# Interface changes in a minibinder against a streptococcal DUF4274 protein

The target was a DUF4274 domain-containing protein from Streptococcus.

Target sequence: MDAKQLKKLSDILRSESNTEAVKKVKSIMTEDELFVLLDNYNWDNGFEVPEAIINHPNCTLPVALLAFYRADGIRYLFEGEDAFANRL

Starting binder sequence: QPPSYLSSEELENILIIPILVRPEGDPEARELAVAEKDDDYRLYVRLAGSDDEWEEISDEEADRLLN

Predicted complex (target, then binder):
Amino acid sequence: MDAKQLKKLSDILRSESNTEAVKKVKSIMTEDELFVLLDNYNWDNGFEVPEAIINHPNCTLPVALLAFYRADGIRYLFEGEDAFANRL
Amino acid sequence: QPPSYLSSEELENILIIPILVRPEGDPEARELAVAEKDDDYRLYVRLAGSDDEWEEISDEEADRLLN
């Protein structure tokens, strides 16, 4: 991970819409970039970006597990179960 | 050129990605942060857990810390 990559991830997190963020995620991304992006994602913005991350060709089991645990935490807070049912 | 500094309070308002790093050969961890300031993404560092002001660093110095 380098400074240029961190700035790229910051630009994704500051996107004005989920549509723009998802387009940027579909670019070339390393496993480390996917992990750091997901780790810093504000889930108040919905599931569109996490979905793009876990569907990325370079997504790995650690990245998918992080997505699962973070989405489960949100479901717990809002008592919604359906977000996880479609992932398993 | 003189270093640019931010207080912790200023950084918290513009902070995007906080990262803990431990430079090789240095027992003290650093906090590295990416923040948007003046329509640009900038990098800041301080000793982890300190109350020091955040010092702006170059991409090259951040790359060394990220090693």

All structures were computed, and every change in binding reflects a model's prediction of the interface rather than a measurement.

## The binder's three strands

Following A29->S, Y41->L and L43->F, the first candidate was predicted to bind more tightly than the starting binder. On the third strand, L41 kept the tyrosine's contacts with target K7, S10, D11 and R14 and its backbone hydrogen bond to K7, but lost the hydrogen bond to D11. F43 reached target L6 in addition to A3 and K7, while loop position 29 stayed clear of the target. The larger ring may have covered the hydrophobic surface better, although no change was tested alone. This became the working design.

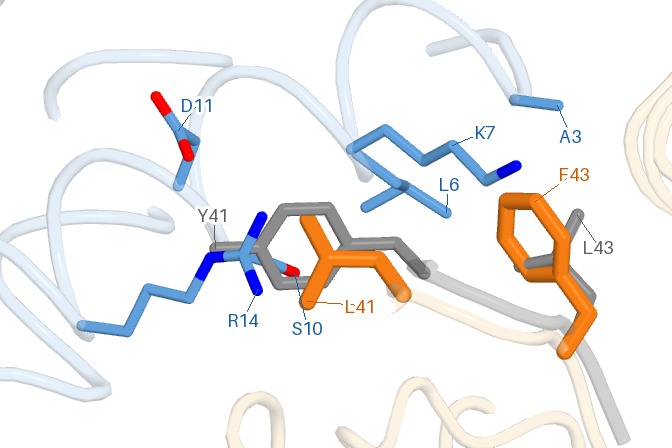
Y41->L and L43->F beside target A3, L6, K7, S10, D11 and R14, with old side chains in gray, new ones in orange and target residues in blue. Here and below, any dashes link polar atoms that lie close in one sampled model; the text follows the consensus of the predictions, so the two can differ.

Where I16->Y, E36->D and L66->I were made, predicted affinity fell sharply, and the changes were dropped. The binder shifted, and Y16 exchanged the isoleucine's contacts with target S10, L13 and N40 for a backbone hydrogen bond to N40. D36 paired with target K7 instead of R14, and I66 touched only M1, whereas leucine had covered D2, A3 and L6.

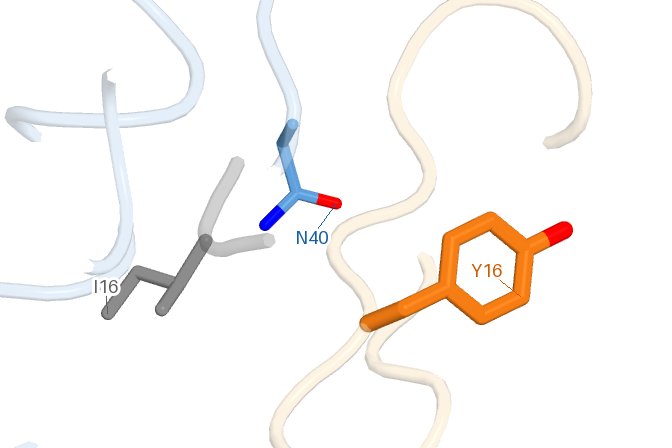
I16->Y near target N40, with the old binder laid onto the new pose.

In our computational screen, E36->D alone was predicted to weaken binding greatly, and it was not kept. The shorter second-strand residue retained the salt bridge to target R14 and added bonds to K7 and S10, but lay near the like-charged D11. The binder again shifted, pulling its I19 off target L6 and costing L41 its hydrogen bond to K7. Glutamate's extra carbon probably let it reach R14 without these penalties.

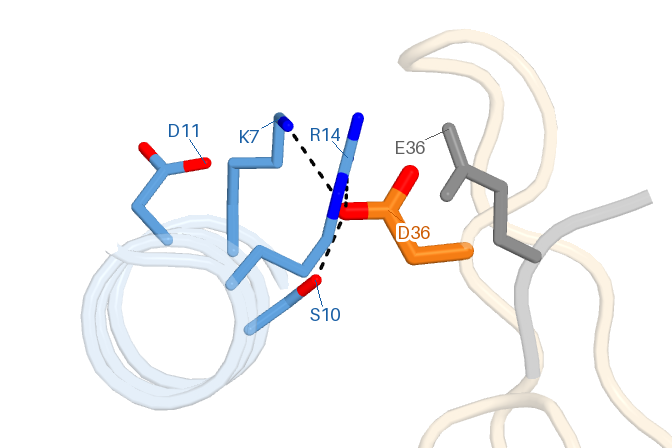
E36->D among target K7, S10, D11 and R14, with the old binder laid onto the new pose.

Following I19->L, the binder was expected to hold the target less tightly, so isoleucine stayed. I19, on the first strand, had rested against target L6, whereas leucine found no lasting contact and the binder adopted a different pose. Isoleucine branches next to the backbone, which suits a strand and may have mattered as much as its hydrophobicity.

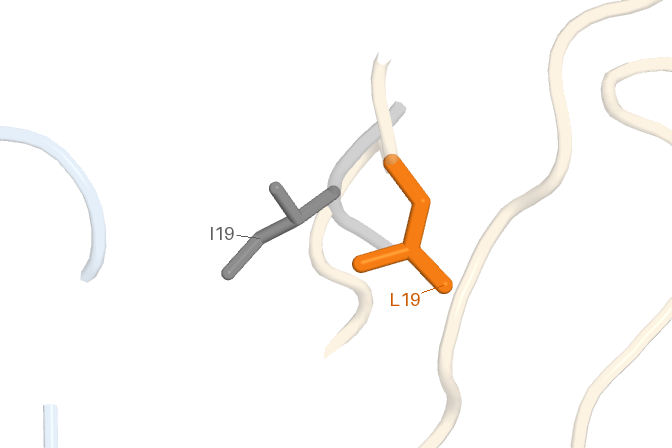
I19->L, with the old binder laid onto the new pose and no target residue close enough to draw.

Where I17->L, V34->D and L41->W were combined, modelled affinity dropped steeply. The candidate could not be placed reliably on the target and was set aside. I17 had lain against target N40 and hydrogen-bonded to it through the backbone, V34 had grazed L6 and S10, and L41 had sat along the helix from K7 to R14. A charge near L6 or a bulky ring against that helix could each have been responsible.

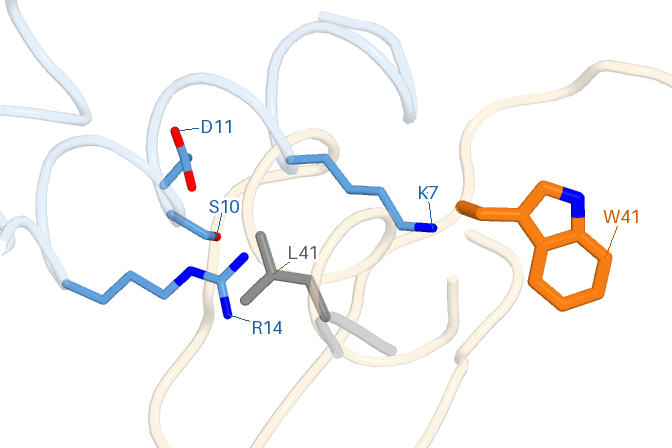
L41->W beside target K7, S10, D11 and R14, with the variant laid onto the earlier design's pose.

## The second helix and neighboring strand contacts

The screen predicted much weaker binding for D59->W, which was discarded. D59, on the binder's second helix, had formed a salt bridge with target K7. Tryptophan offered bulk but no negative charge, which may explain why no dependable complex emerged.

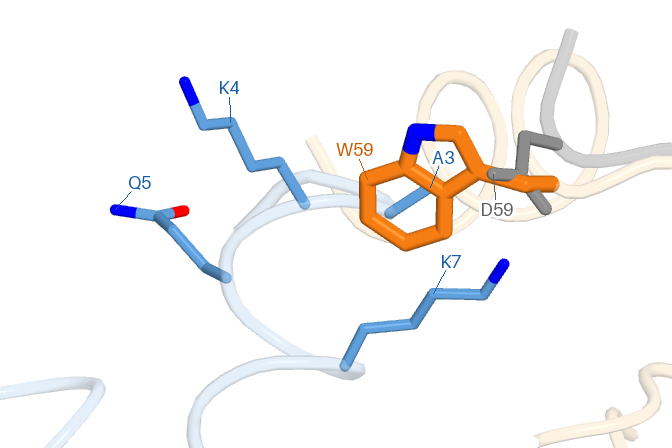
D59->W near target A3, K4, Q5 and K7, with the variant laid onto the earlier design's pose.

With I16->Y, E36->Q and L66->K, the binder was predicted to bind far less tightly, and the working design stood. The pose was too uncertain to assign new contacts. Glutamine could not supply the charge that paired with target R14, lysine put a charge where leucine had met D2, A3 and L6, and tyrosine enlarged the residue facing S10 and L13. Their separate effects were unresolved.

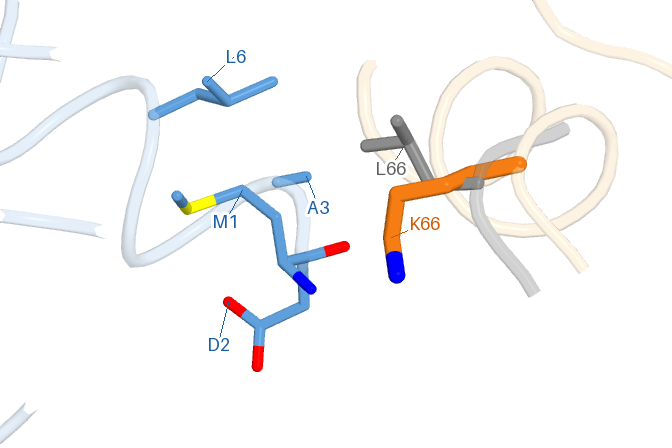
L66->K beside target M1, D2, A3 and L6, with the variant laid onto the earlier design's pose.

Where D59->R was made, computed affinity declined severely, and aspartate was retained. No credible pose was found. The change replaced the salt-bridge partner of target K7 with a positive charge, which K7 and nearby K4 would probably repel.

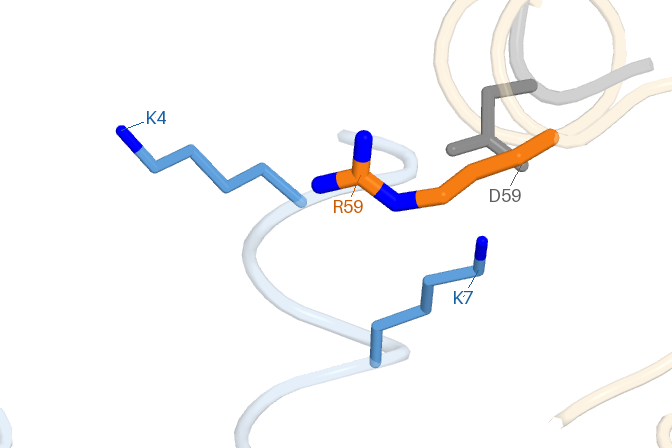
D59->R near target K4 and K7, with the variant laid onto the earlier design's pose.

In the screen, I16->P was predicted to weaken binding and was not adopted. Isoleucine had nestled against target S10, L13 and N40, while proline maintained none of these contacts. Its compact ring probably lacked the reach, and may also have distorted the first strand.

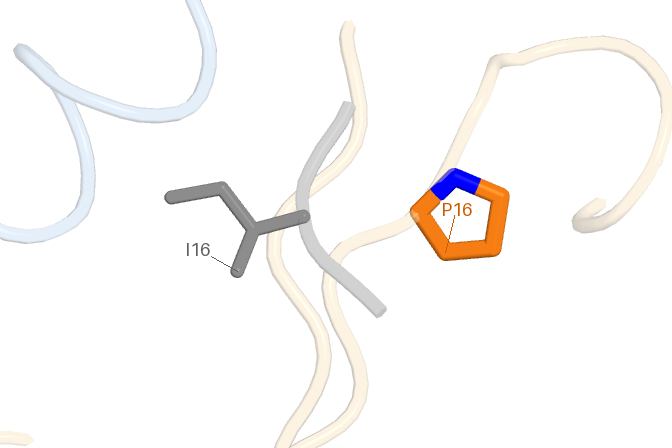
I16->P, with the old binder laid onto the new pose and no target residue close enough to draw.

Following I17->V, F43->A and D59->E, binding was expected to be much weaker, and none was carried forward. The model could not settle on a complex. Valine shortened the side chain at target N40, alanine removed the ring covering A3, L6 and K7, and glutamate lengthened the acid facing K7. Loss of the ring was a plausible cause, though it was not isolated.

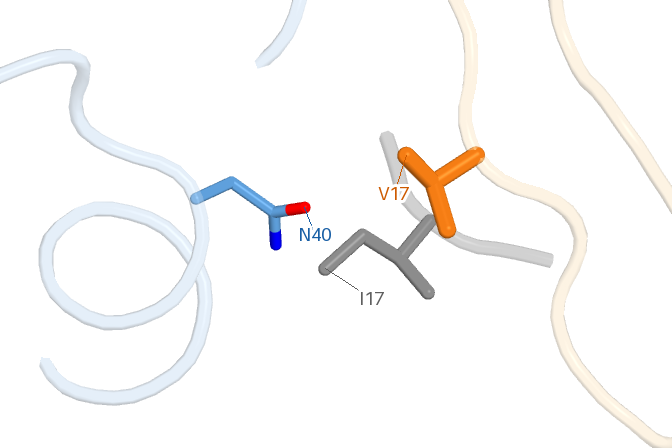
I17->V near target N40, with the variant laid onto the earlier design's pose.

Where E36->R was introduced, predicted affinity fell a long way, so glutamate remained. The binder's placement became unreliable. An arginine facing target R14 probably turned the former salt bridge into a repulsion, for which the nearby target D11 did not appear to compensate.

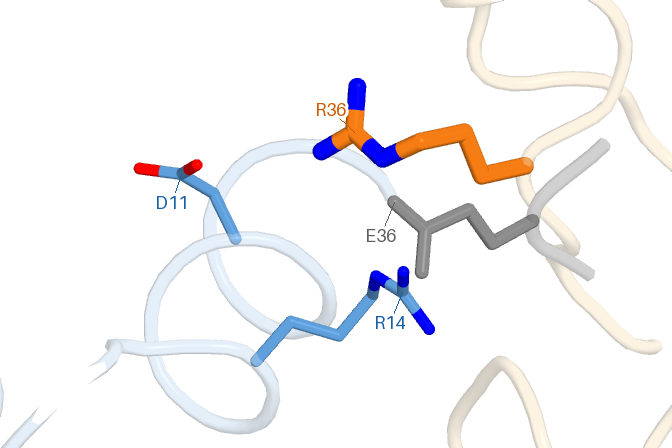
E36->R near target D11 and R14.

Our screen predicted that L66->S would weaken binding substantially, and it was rejected. Leucine, at the end of the second helix, had covered target D2, A3 and L6, but the serine candidate had no well-defined pose. A small polar side chain presumably could not shield this largely nonpolar patch.

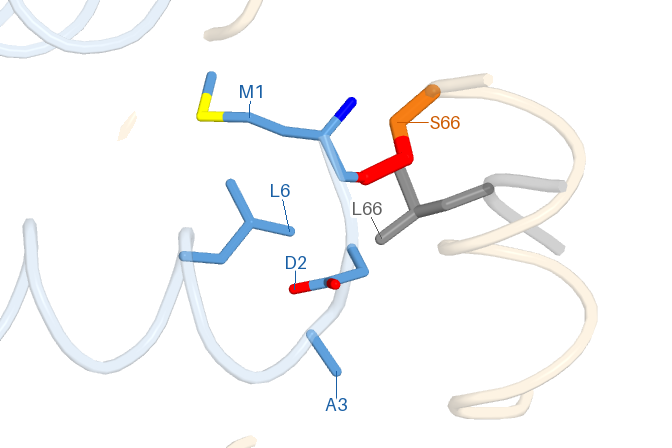
L66->S beside target M1, D2, A3 and L6.

## The loops, strands and helix around the contact face

Following E24->P, the binder was predicted to bind more tightly and became the working design. Neither residue at this loop position touched the target consistently, so the contacts did not explain the gain. Proline may have stiffened the loop between the first and second strands.

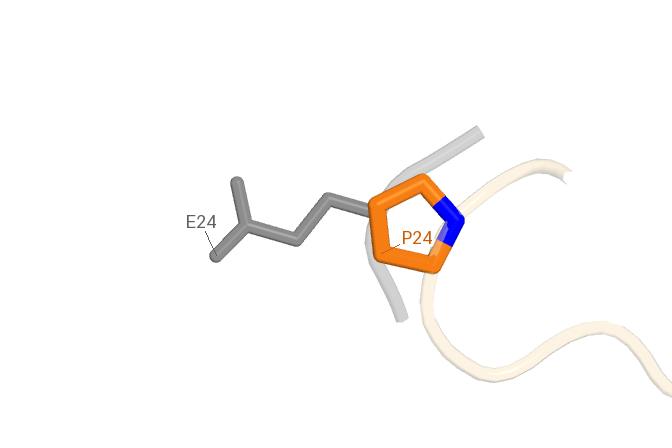
E24->P, with no target residue close enough to draw.

Where E36->I was made, modelled affinity decreased markedly, and the change was dropped. Isoleucine generally suits a strand, but it could not form the salt bridge to target R14, and no trustworthy pose resulted. Together with the aspartate and arginine candidates, this suggested that the position needed both glutamate's charge and its length.

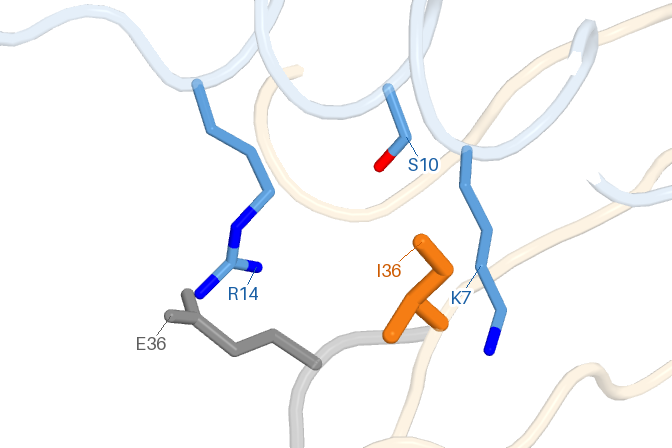
E36->I near target K7, S10 and R14.

In the screen, I17->L, L32->I and E36->W were together predicted to weaken binding greatly, leaving the working design as it was. The complex was again poorly defined. In the working design, I17 only brushed target N40 and L32 had no persistent contact, whereas E36 paired with R14. Removing that acid was the likeliest cause, given the single changes at position 36.

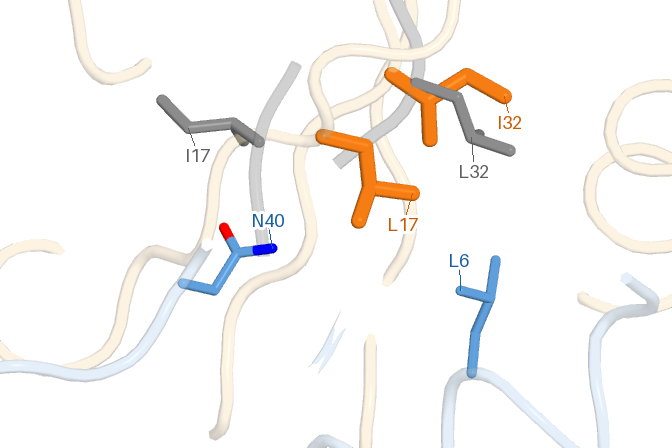
I17->L and L32->I with target L6 and N40, the variant laid onto the earlier design's pose.

Following P18->E, tighter binding was predicted, and the change joined the working design. Proline had made no regular contact, but E18 formed a backbone hydrogen bond to target N40. Binder I19 also gained a contact with target V36, and binder L66 with M1. Because proline lacks an amide hydrogen and restricts the backbone, its removal may have let the first strand lie more closely along the target.

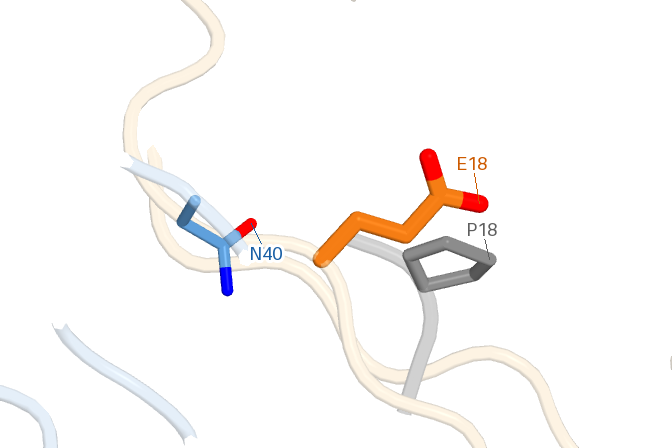
P18->E beside target N40.

Where P3->R, E18->V and D59->E were made, predicted affinity was essentially preserved, and the working design was retained. Loop position 3 remained out of contact. V18 kept the backbone hydrogen bond to target N40, suggesting that this bond did not depend on glutamate's side chain. E59 kept the salt bridge to target K7 and also touched A3, so either acid appeared able to serve there.

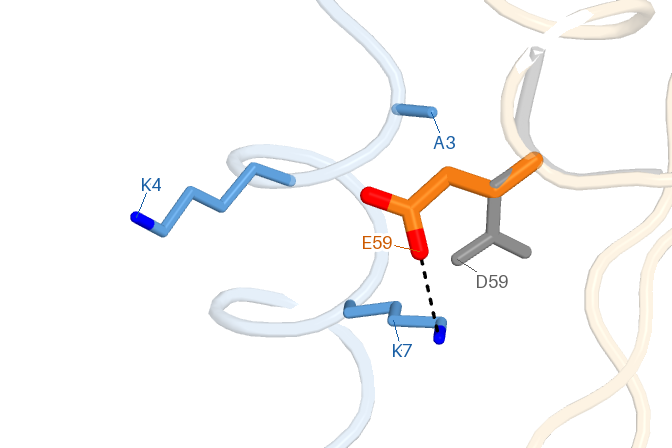
D59->E near target A3, K4 and K7.

The screen predicted far weaker binding for L41->M, F43->V and L66->N, and they were not kept. No reliable pose remained. Flexible methionine replaced the leucine against target K7, S10 and R14, valine shrank the side chain over A3, L6 and K7, and polar asparagine replaced the leucine at M1, D2 and L6. The loss was consistent with the serine result at position 66, but could not be assigned to one change.

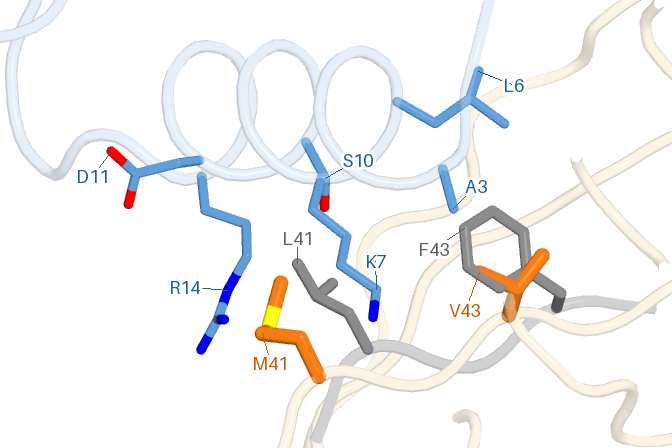
L41->M and F43->V beside target A3, L6, K7, S10, D11 and R14.

## The binding surface as a whole

The best design carried P18->E, E24->P, A29->S, Y41->L and L43->F. It was predicted to bind far more tightly than the starting binder, with a confidently modelled interface.

Best design sequence: QPPSYLSSEELENILIIEILVRPPGDPESRELAVAEKDDDLRFYVRLAGSDDEWEEISDEEADRLLN

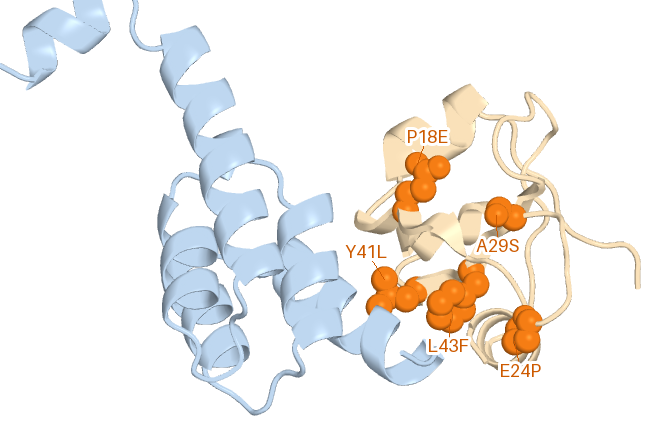
The whole final complex, with the target in pale blue, the binder in pale orange and side chains that differ from the start as orange spheres.

The predictions favored hydrophobic side chains along the target's first helix. Binder I16 and I17 covered target S10 and L13, with I17 also reaching L9 and N40, and binder L41 lay against target K7, S10 and R14. Binder I19, V34, F43 and L66 gathered around target L6. Single changes supported isoleucine at 16 and 19 and leucine at 66, whereas positions 17, 34, 41 and 43 were varied only in combination.

The predictions also favored acids opposite two of the target's basic residues: glutamate specifically at binder position 36 for R14, and aspartate or glutamate at 59 for K7. Position 18 appeared to need a backbone able to hydrogen-bond to target N40, which both glutamate and valine provided, and proline was preferred at loop position 24. The changes to avoid, by these predictions, were removing or reversing either acidic charge, shortening E36, placing proline at 16 or 18, swapping I19 for leucine, and putting a small polar residue at 66.